Engineer: The target is TsaE from Bacteroidota, the ATPase subunit of the tRNA threonylcarbamoyltransferase complex, and the starting design is a 70-residue minibinder.

Target: MNFRAPDLPAMEEVAKQLIDLLPDDGIIVVEGEMGAGKTTLITQLCAALGVEDKVSSPTFSLVNEYRTSDDDLIFHFDLYRLEDPEEALDFGIEEYFDQGARCFIEWADRLGSYLPETHYVISIEDQEGTRSITFTKNQ

Starting design: RPLTPRDERLAPLVYRRLAFLQRRLERDYPGSDIVYVVQLANGQRVSVNARGEVRYYDDDGRLRSRRLPQ

A model of the two together, with the target as the first chain:
């Protein structure tokens, strides 16, 4: 499915539509070039799910944990600074995946084979100031 | 905010991640006071420095406690 968001209010509406397509838990890869709007989109997704905490990219801490208004868990990963996939095992990524939470992952290609085969992909691209957002399921 | 039983089950992962971050800080910024900050599910924030000093902050950003990592 494809969406276009020329501004932040439109991106908020796209986030609400994406929530209706996503499962209650699982792995959601958010991909795009640096500055494309990955963290902004994840912020809007978390807000739509009822996260009240401030959402920001955990670029240095690798994982932030949030709780929704329905008492569900969200894990937000930014793996930009992951130096090799085995570091993810060192901080316990497999255990995070087993908590029954929604996991939003920026820079998931850094995981290599540790990324579960079953996941969703949200791709965001800046096309002359308008964001193009695609949603697919990876089998 | 107080930890729930679900938050307490995450605690081993939090400590594991803090240890990882401490090793990164020790490698990259030895002897400095630079910290990395972790956001927890209960709204608390936790910092760690290269020496392994851990500080917990509540939702308001006030210092709640200091604990040494295990």
């Amino acid at each position: 499915m494809n969406f276009r968001a020329p501004d932040l209010p439109a991106m908020e509406e796209v986030a609400k539509q994406l929530i209706d397509l996503l499962p209650d838990d699982g792995i959601i890869v958010v991909e795009g070039e640096m500055g494309a709007g990955k963290t902004t989109l994840i912020t809007q997704l978390c807000a739509a799910l009822g996260v009240e905490d401030k959402v920001s990219s955990p670029t240095f801490s690798l994982v932030n944990e949030y709780r929704t208004s329905d008492d569900d868990l969200i894990f937000h990963f930014d793996l930009y600074r992951l130096e090799d996939p085995e570091e993810a095992l060192d901080f316990g990524i497999e255990e995070y995946f087993d908590q029954g939470a929604r996991c939003f992952i920026e820079w998931a290609d850094r995981l290599g084979s540790y990324l579960p085969e079953t996941h969703y992909v949200i791709s965001i691209e800046d096309q002359e100031g308008t964001r193009s957002i695609t949603f697919t399921k990876n089998q | 905010r107080p930890l729930t039983p679900r938050d307490e089950r995450l605690a081993p992962l939090v400590y594991r991640r803090l240890a990882f971050l401490q090793r990164r800080l020790e490698r990259d910024y030895p002897g400095s006071d630079i910290v990395y900050v972790v956001q927890l599910a209960n709204g608390q924030r936790v910092s760690v420095n290269a020496r392994g000093e851990v500080r917990y902050y509540d939702d308001d950003g006030r210092l709640r406690s200091r604990r040494l990592p295990q």

How does it sit?

Analyst: All structures and outcomes here come from a prediction model, with no experimental check. The binder's first helix lays L10, L13 and F20 on a patch that includes the target's L62, L73, F75, F91 and Y96. Its D7, R16, R17, R24 and R27 form salt bridges with target R67, E95, E65, E87 and E83, respectively. Alongside, the binder's first strand and the following loop make backbone hydrogen bonds along the target from S61 to E65.

Engineer: Binder Y36, on that strand, rests against target F60. What does Y36→E do?

Analyst: Predicted affinity decreases. The glutamate still reaches F60, but a charged side chain is probably a poor substitute for a ring against phenylalanine. Binder R24 gains a salt bridge with target E83, though binder D28 also comes near that like charge.

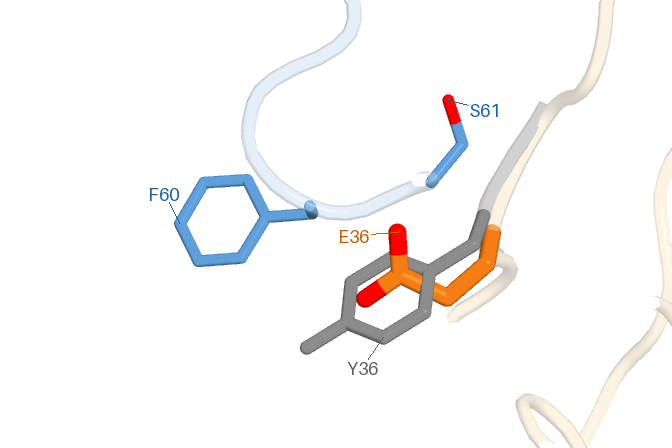
Y36→E beside target F60 and S61, with the old side chain gray, the new one orange and target residues blue. In every panel, a dashed line is a polar contact in that particular model; some don't hold up in repeat predictions, and the text doesn't count them.

Engineer: And F20→Y/A41→I? In the helix, F20 lies against target L62, E87, D90 and F91, while A41 in the loop bonds through its backbone to target E65.

Analyst: That variant is a poorer predicted binder. Y20 hydrogen-bonds to E87 but leaves D90, and I41 adds packing on target E65, Y66, R67 and L73. Meanwhile, binder V37 and Q39 lose backbone bonds to target S61 and N64. The added bulk may disturb the strand pairing, but neither mutation can be singled out.

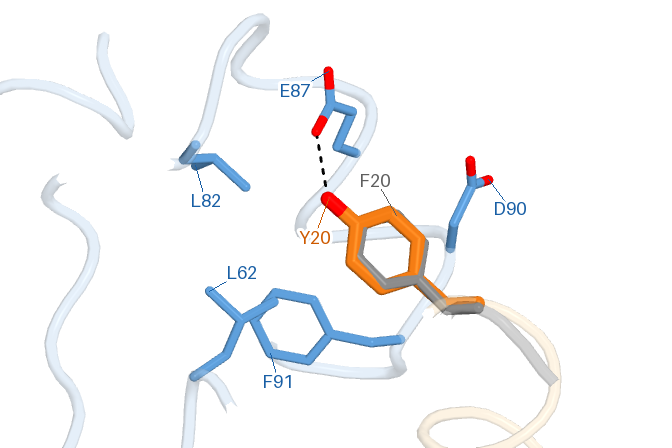
F20→Y among target L62, E87, D90 and F91.

Engineer: Further along the helix, R24 bonds to the backbone of target R81, touches E83 and pairs with E87. What about R24→Y?

Analyst: Predicted affinity is essentially unchanged. Tyrosine keeps the R81 bond and both packs against and hydrogen-bonds to E87, which may make up for the salt bridge. The starting design remains the working design.

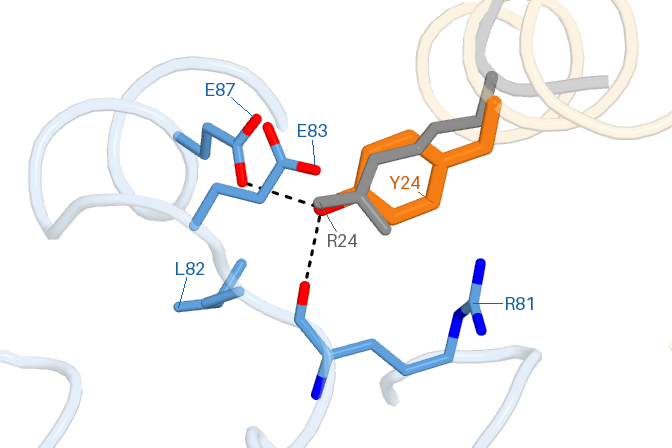
R24→Y with target R81, E83 and E87.

Engineer: How does R17→W/A41→W fare? R17, in mid-helix, touches target V63, bonds to its backbone and to Y96, and pairs with E65. A41 has its backbone bond to E65.

Analyst: It comes out about level as a predicted binder and is not kept. W17 lies on V63 and E65 and bonds to the target's S61 backbone, while W41 packs on target E65, R67 and L73. The salt bridges from binder positions 7 and 17 disappear, as does V37's backbone bond, so gains and losses may cancel.

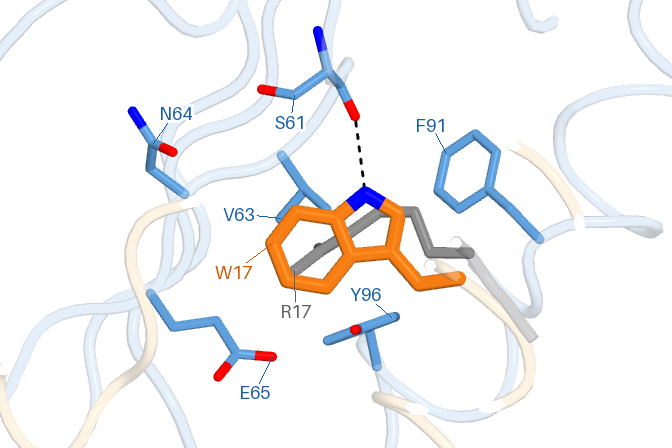
R17→W near target S61, V63, E65 and Y96.

Engineer: Binder L21 leans from the helix onto target S61. What happens with L21→Y?

Analyst: The result is a poorer predicted binder. Tyrosine gains a hydrogen bond to the S61 backbone, but binder V37 loses its own bond to that residue. The larger side chain seems to compete with the strand pairing.

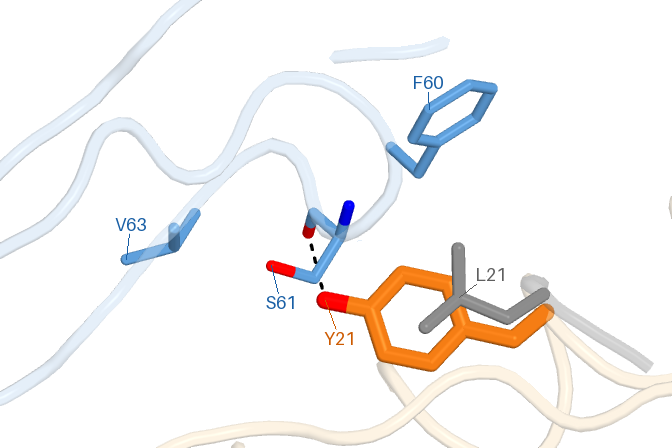
L21→Y next to target F60, S61 and V63.

Engineer: What about L3→R/V37→T? L3, in the opening loop, has no lasting target contact, and V37 makes that backbone bond to target S61.

Analyst: Predicted affinity increases, and this becomes the working design. R3 has no stable contact either, and T37 keeps the same bond, so the contacts don't explain the gain. Both mutations make the binder more polar, but their contributions can't be separated.

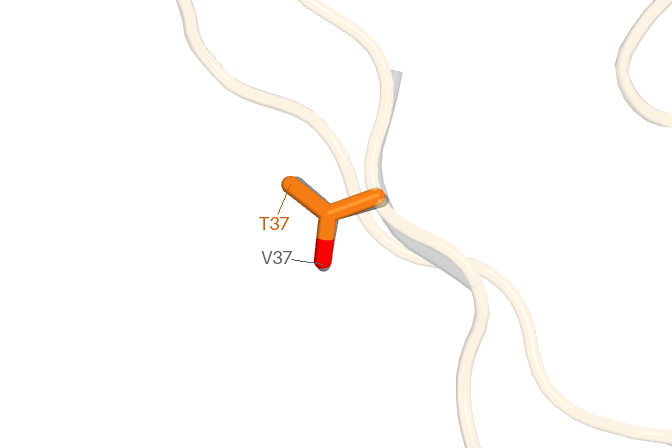
V37→T, with no target residue near enough to be drawn.

Engineer: Early in the helix, L10 sits against target L73, F75 and Q99. How does L10→Q compare?

Analyst: It lowers predicted affinity. Glutamine makes no consistent contact, and its neighbors let go too: binder R6 leaves target L73, and D7 loses its salt bridge with target R67. Leucine probably anchors this end of the helix on a greasy patch that suits an amide poorly.

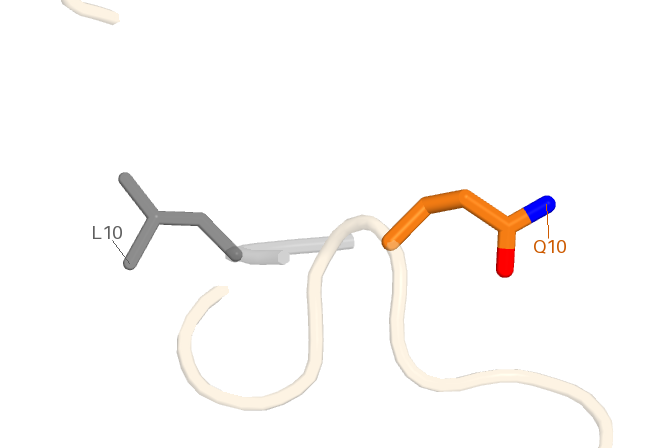
L10→Q, with the old binder overlaid on the new pose and no target residue close enough to be drawn.

Engineer: Its helix neighbor R9 only grazes target D98 and Q99. Does R9→K matter?

Analyst: Predicted affinity holds steady, and the mutation is not kept. Lysine preserves the charge and has no regular target contact, so there was probably little to lose.

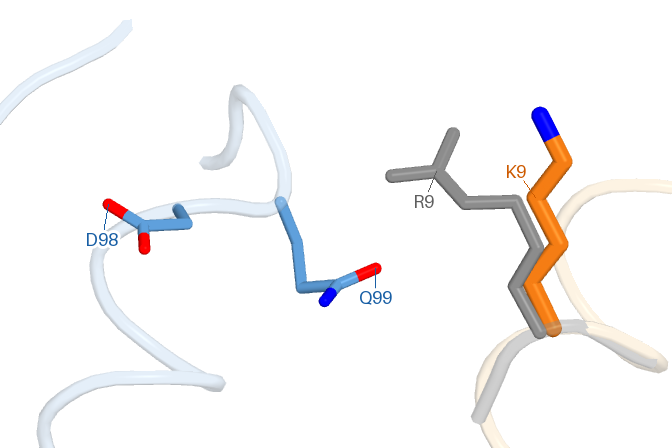
R9→K near target D98 and Q99.

Engineer: And T4→Y, in the opening loop, where threonine just brushes target R67?

Analyst: It is neither a better nor a poorer predicted binder, so T4 stays. The ring also only skims R67, apparently finding no surface to settle on.

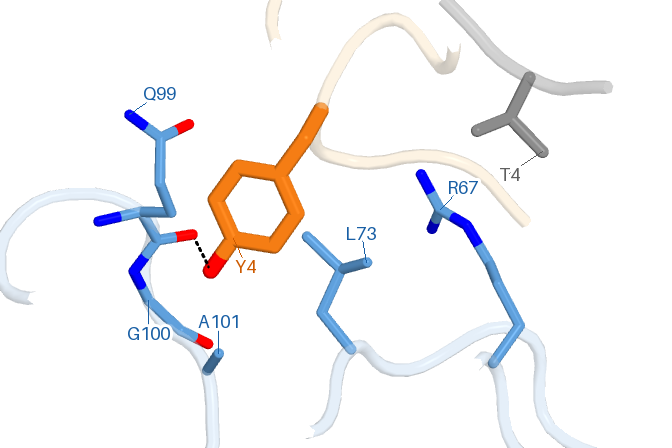
T4→Y near target R67, L73 and Q99, with the old binder overlaid on the new pose.

Engineer: Take L10→V/L40→M. L10 has its contacts with target L73, F75 and Q99, and L40, on the strand, hardly meets target E65.

Analyst: Here predicted affinity decreases. Valine keeps F75 and Q99 but no longer reaches L73, binder L13 slips off target G92, and M40 stays marginal. A shorter anchor at position 10 would fit the glutamine result, although the methionine could contribute.

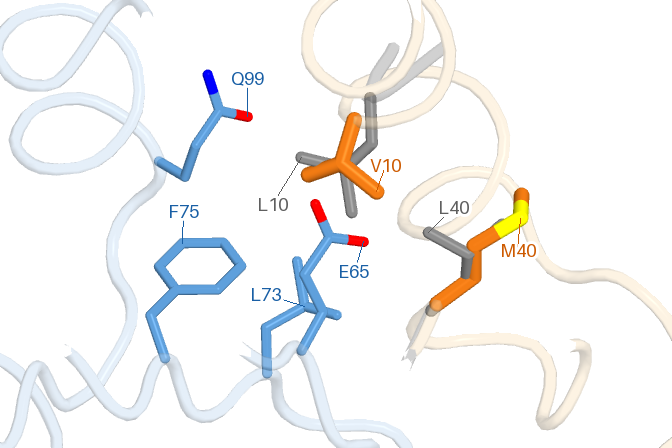
L10→V/L40→M with target E65, L73, F75 and Q99.

Engineer: D7, near the start of the helix, forms a salt bridge with target R67. What does D7→E give?

Analyst: A better predicted binder, and the new working design. E7 keeps the bridge and also packs on target L73. Binder R6 moves away from the like charge of R67 and pairs with target D72, while binder P2 gains a backbone bond to R67, although R1 now sits near that charge. The extra methylene plausibly lets this end settle more comfortably.

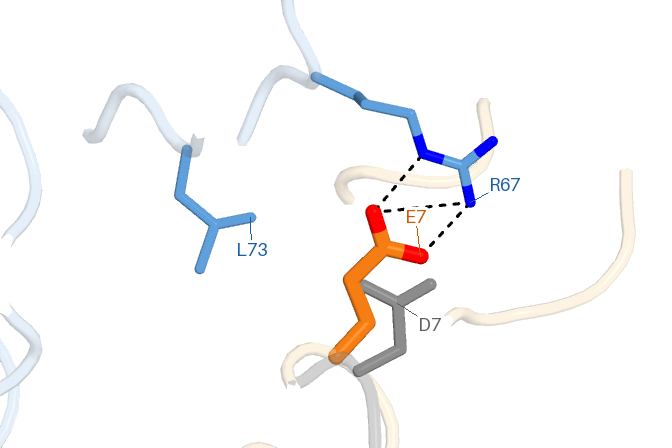
D7→E with target R67 and L73.

Engineer: In this working design, R17 packs against target V63, E65, F91 and Y96, besides its E65 salt bridge and bonds to Y96 and the V63 backbone. What about R17→L?

Analyst: Predicted affinity increases, and the mutation is carried forward. Leucine gives up those polar links and simply packs on V63 and F91, while binder E7 loses its touch on target L73. Arginine's bonds may not have repaid the cost of partly burying its charge among hydrophobic residues. Tryptophan brought no gain here, but it is much bulkier and came with another mutation.

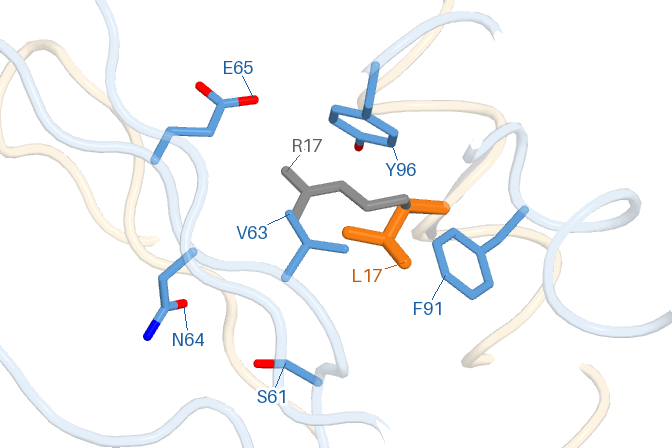
R17→L among target V63, E65, F91 and Y96.

Engineer: R23, also in the helix, has only a glancing contact with target D90. What does R23→L do?

Analyst: It leaves predicted affinity about where it was and is not adopted. Leucine finds no steady partner, suggesting that this position lies outside the main interface.

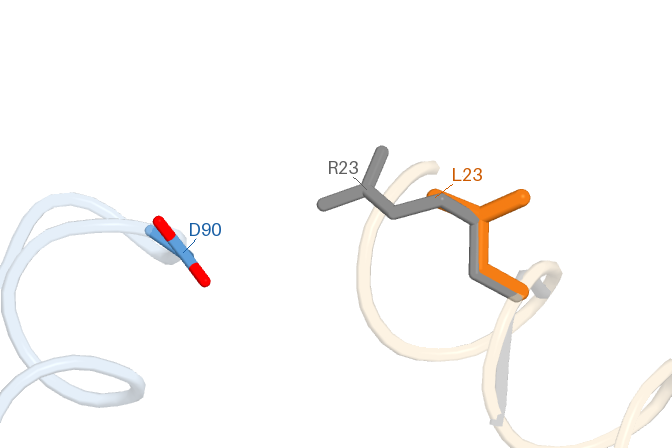
R23→L near target D90.

Engineer: How about F20→T, given the ring's contacts with target L62, E87, D90 and F91?

Analyst: The variant is a comparable predicted binder, and F20 stays. Threonine retains E87 and F91, while binder L17, L21 and R24 take up contact with L62. Those neighbors may compensate for the missing ring, so an aromatic residue looks dispensable in this setting.

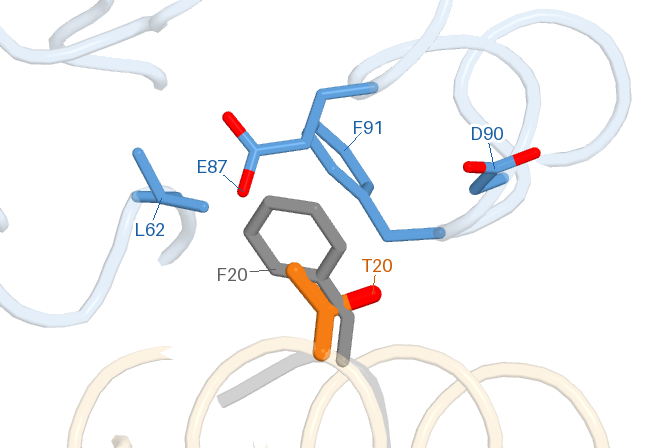
F20→T among target L62, E87, D90 and F91.

Engineer: Binder L13 lies on target G92, E95 and Y96, a helical turn along from L10. What happens with L13→Y?

Analyst: Predicted affinity decreases. Tyrosine leaves G92, adds target F75 and Q99, and makes a backbone bond to Y96. However, binder R1 loses a salt bridge with target D53, and P2 its bond to target R67. The larger ring may shift the helix enough to loosen the opening loop.

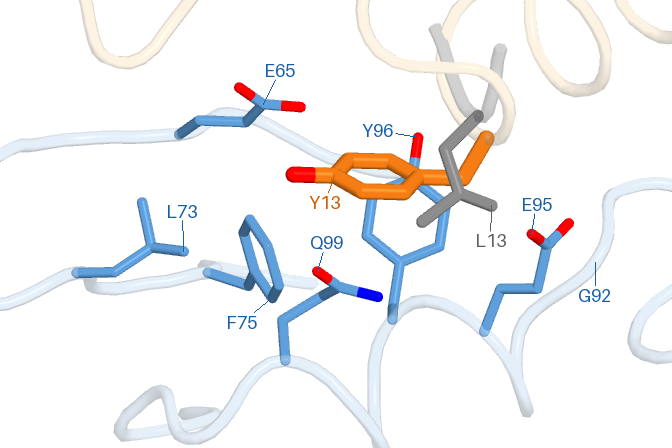
L13→Y near target F75, G92, E95, Y96 and Q99.

Engineer: And R16→E/R24→Y? R16 bonds to the backbones of target L89 and D90, packs on F91 and G92, and pairs with E95. R24 bonds to the target's R81 backbone and pairs with E87.

Analyst: This is a far poorer predicted binder. The model cannot place it with confidence, so no new contacts can be described. R24→Y alone was neutral in the starting design, which casts suspicion on R16→E: glutamate cannot donate hydrogen bonds to backbone carbonyls, and it would face acidic D90 and E95. It was not tried alone, though, and losing both arginines may matter.

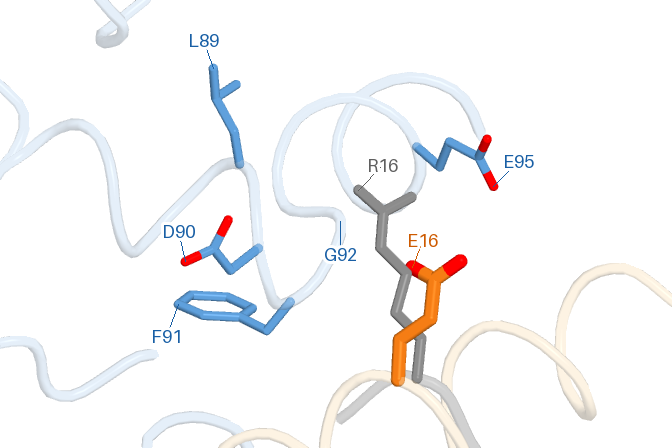
R16→E with target L89, D90, F91, G92 and E95.

Engineer: Which design comes out best overall?

Analyst: The one carrying L3→R/D7→E/R17→L/V37→T. It is a far better predicted binder than the start, and its interface is modelled with confidence.

Final design: RPRTPREERLAPLVYRLLAFLQRRLERDYPGSDIVYTVQLANGQRVSVNARGEVRYYDDDGRLRSRRLPQ

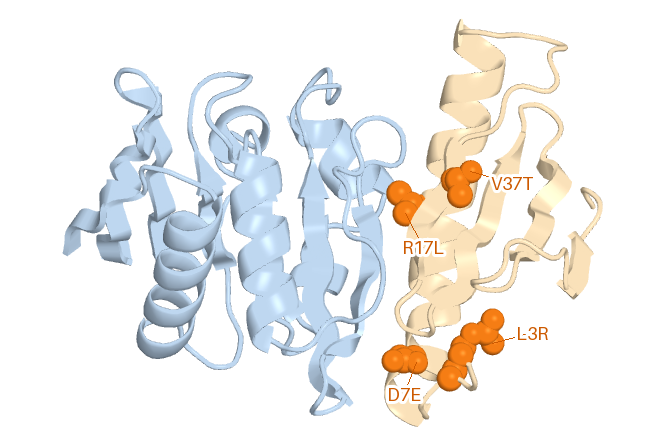
The whole final complex, with the target pale blue, the binder pale orange and side chains that differ from the start as orange spheres.

Engineer: So what does this target want from a binder?

Analyst: The predictions favor a helix with leucines at binder positions 10, 13 and 17, covering the target's L73, F75, Y96, V63 and F91. Around them, they favor glutamate at 7 for target R67 and, by inference, arginine at 16 for target E95 and the nearby backbone. Binder positions 37, 39 and 41 should keep their backbone bonds along target S61 to E65, with a ring at 36 against F60. Positions 4, 9 and 23 tolerate the changes tried, as do 20 with threonine and 24 with tyrosine alone.

The predictions disfavor a polar or, probably, shorter residue at 10, tyrosine at 13 or 21, and an acid at 36 or, most likely, 16. Extra contacts from a bulky side chain tend not to help when the strand pairing or the opening loop gives way.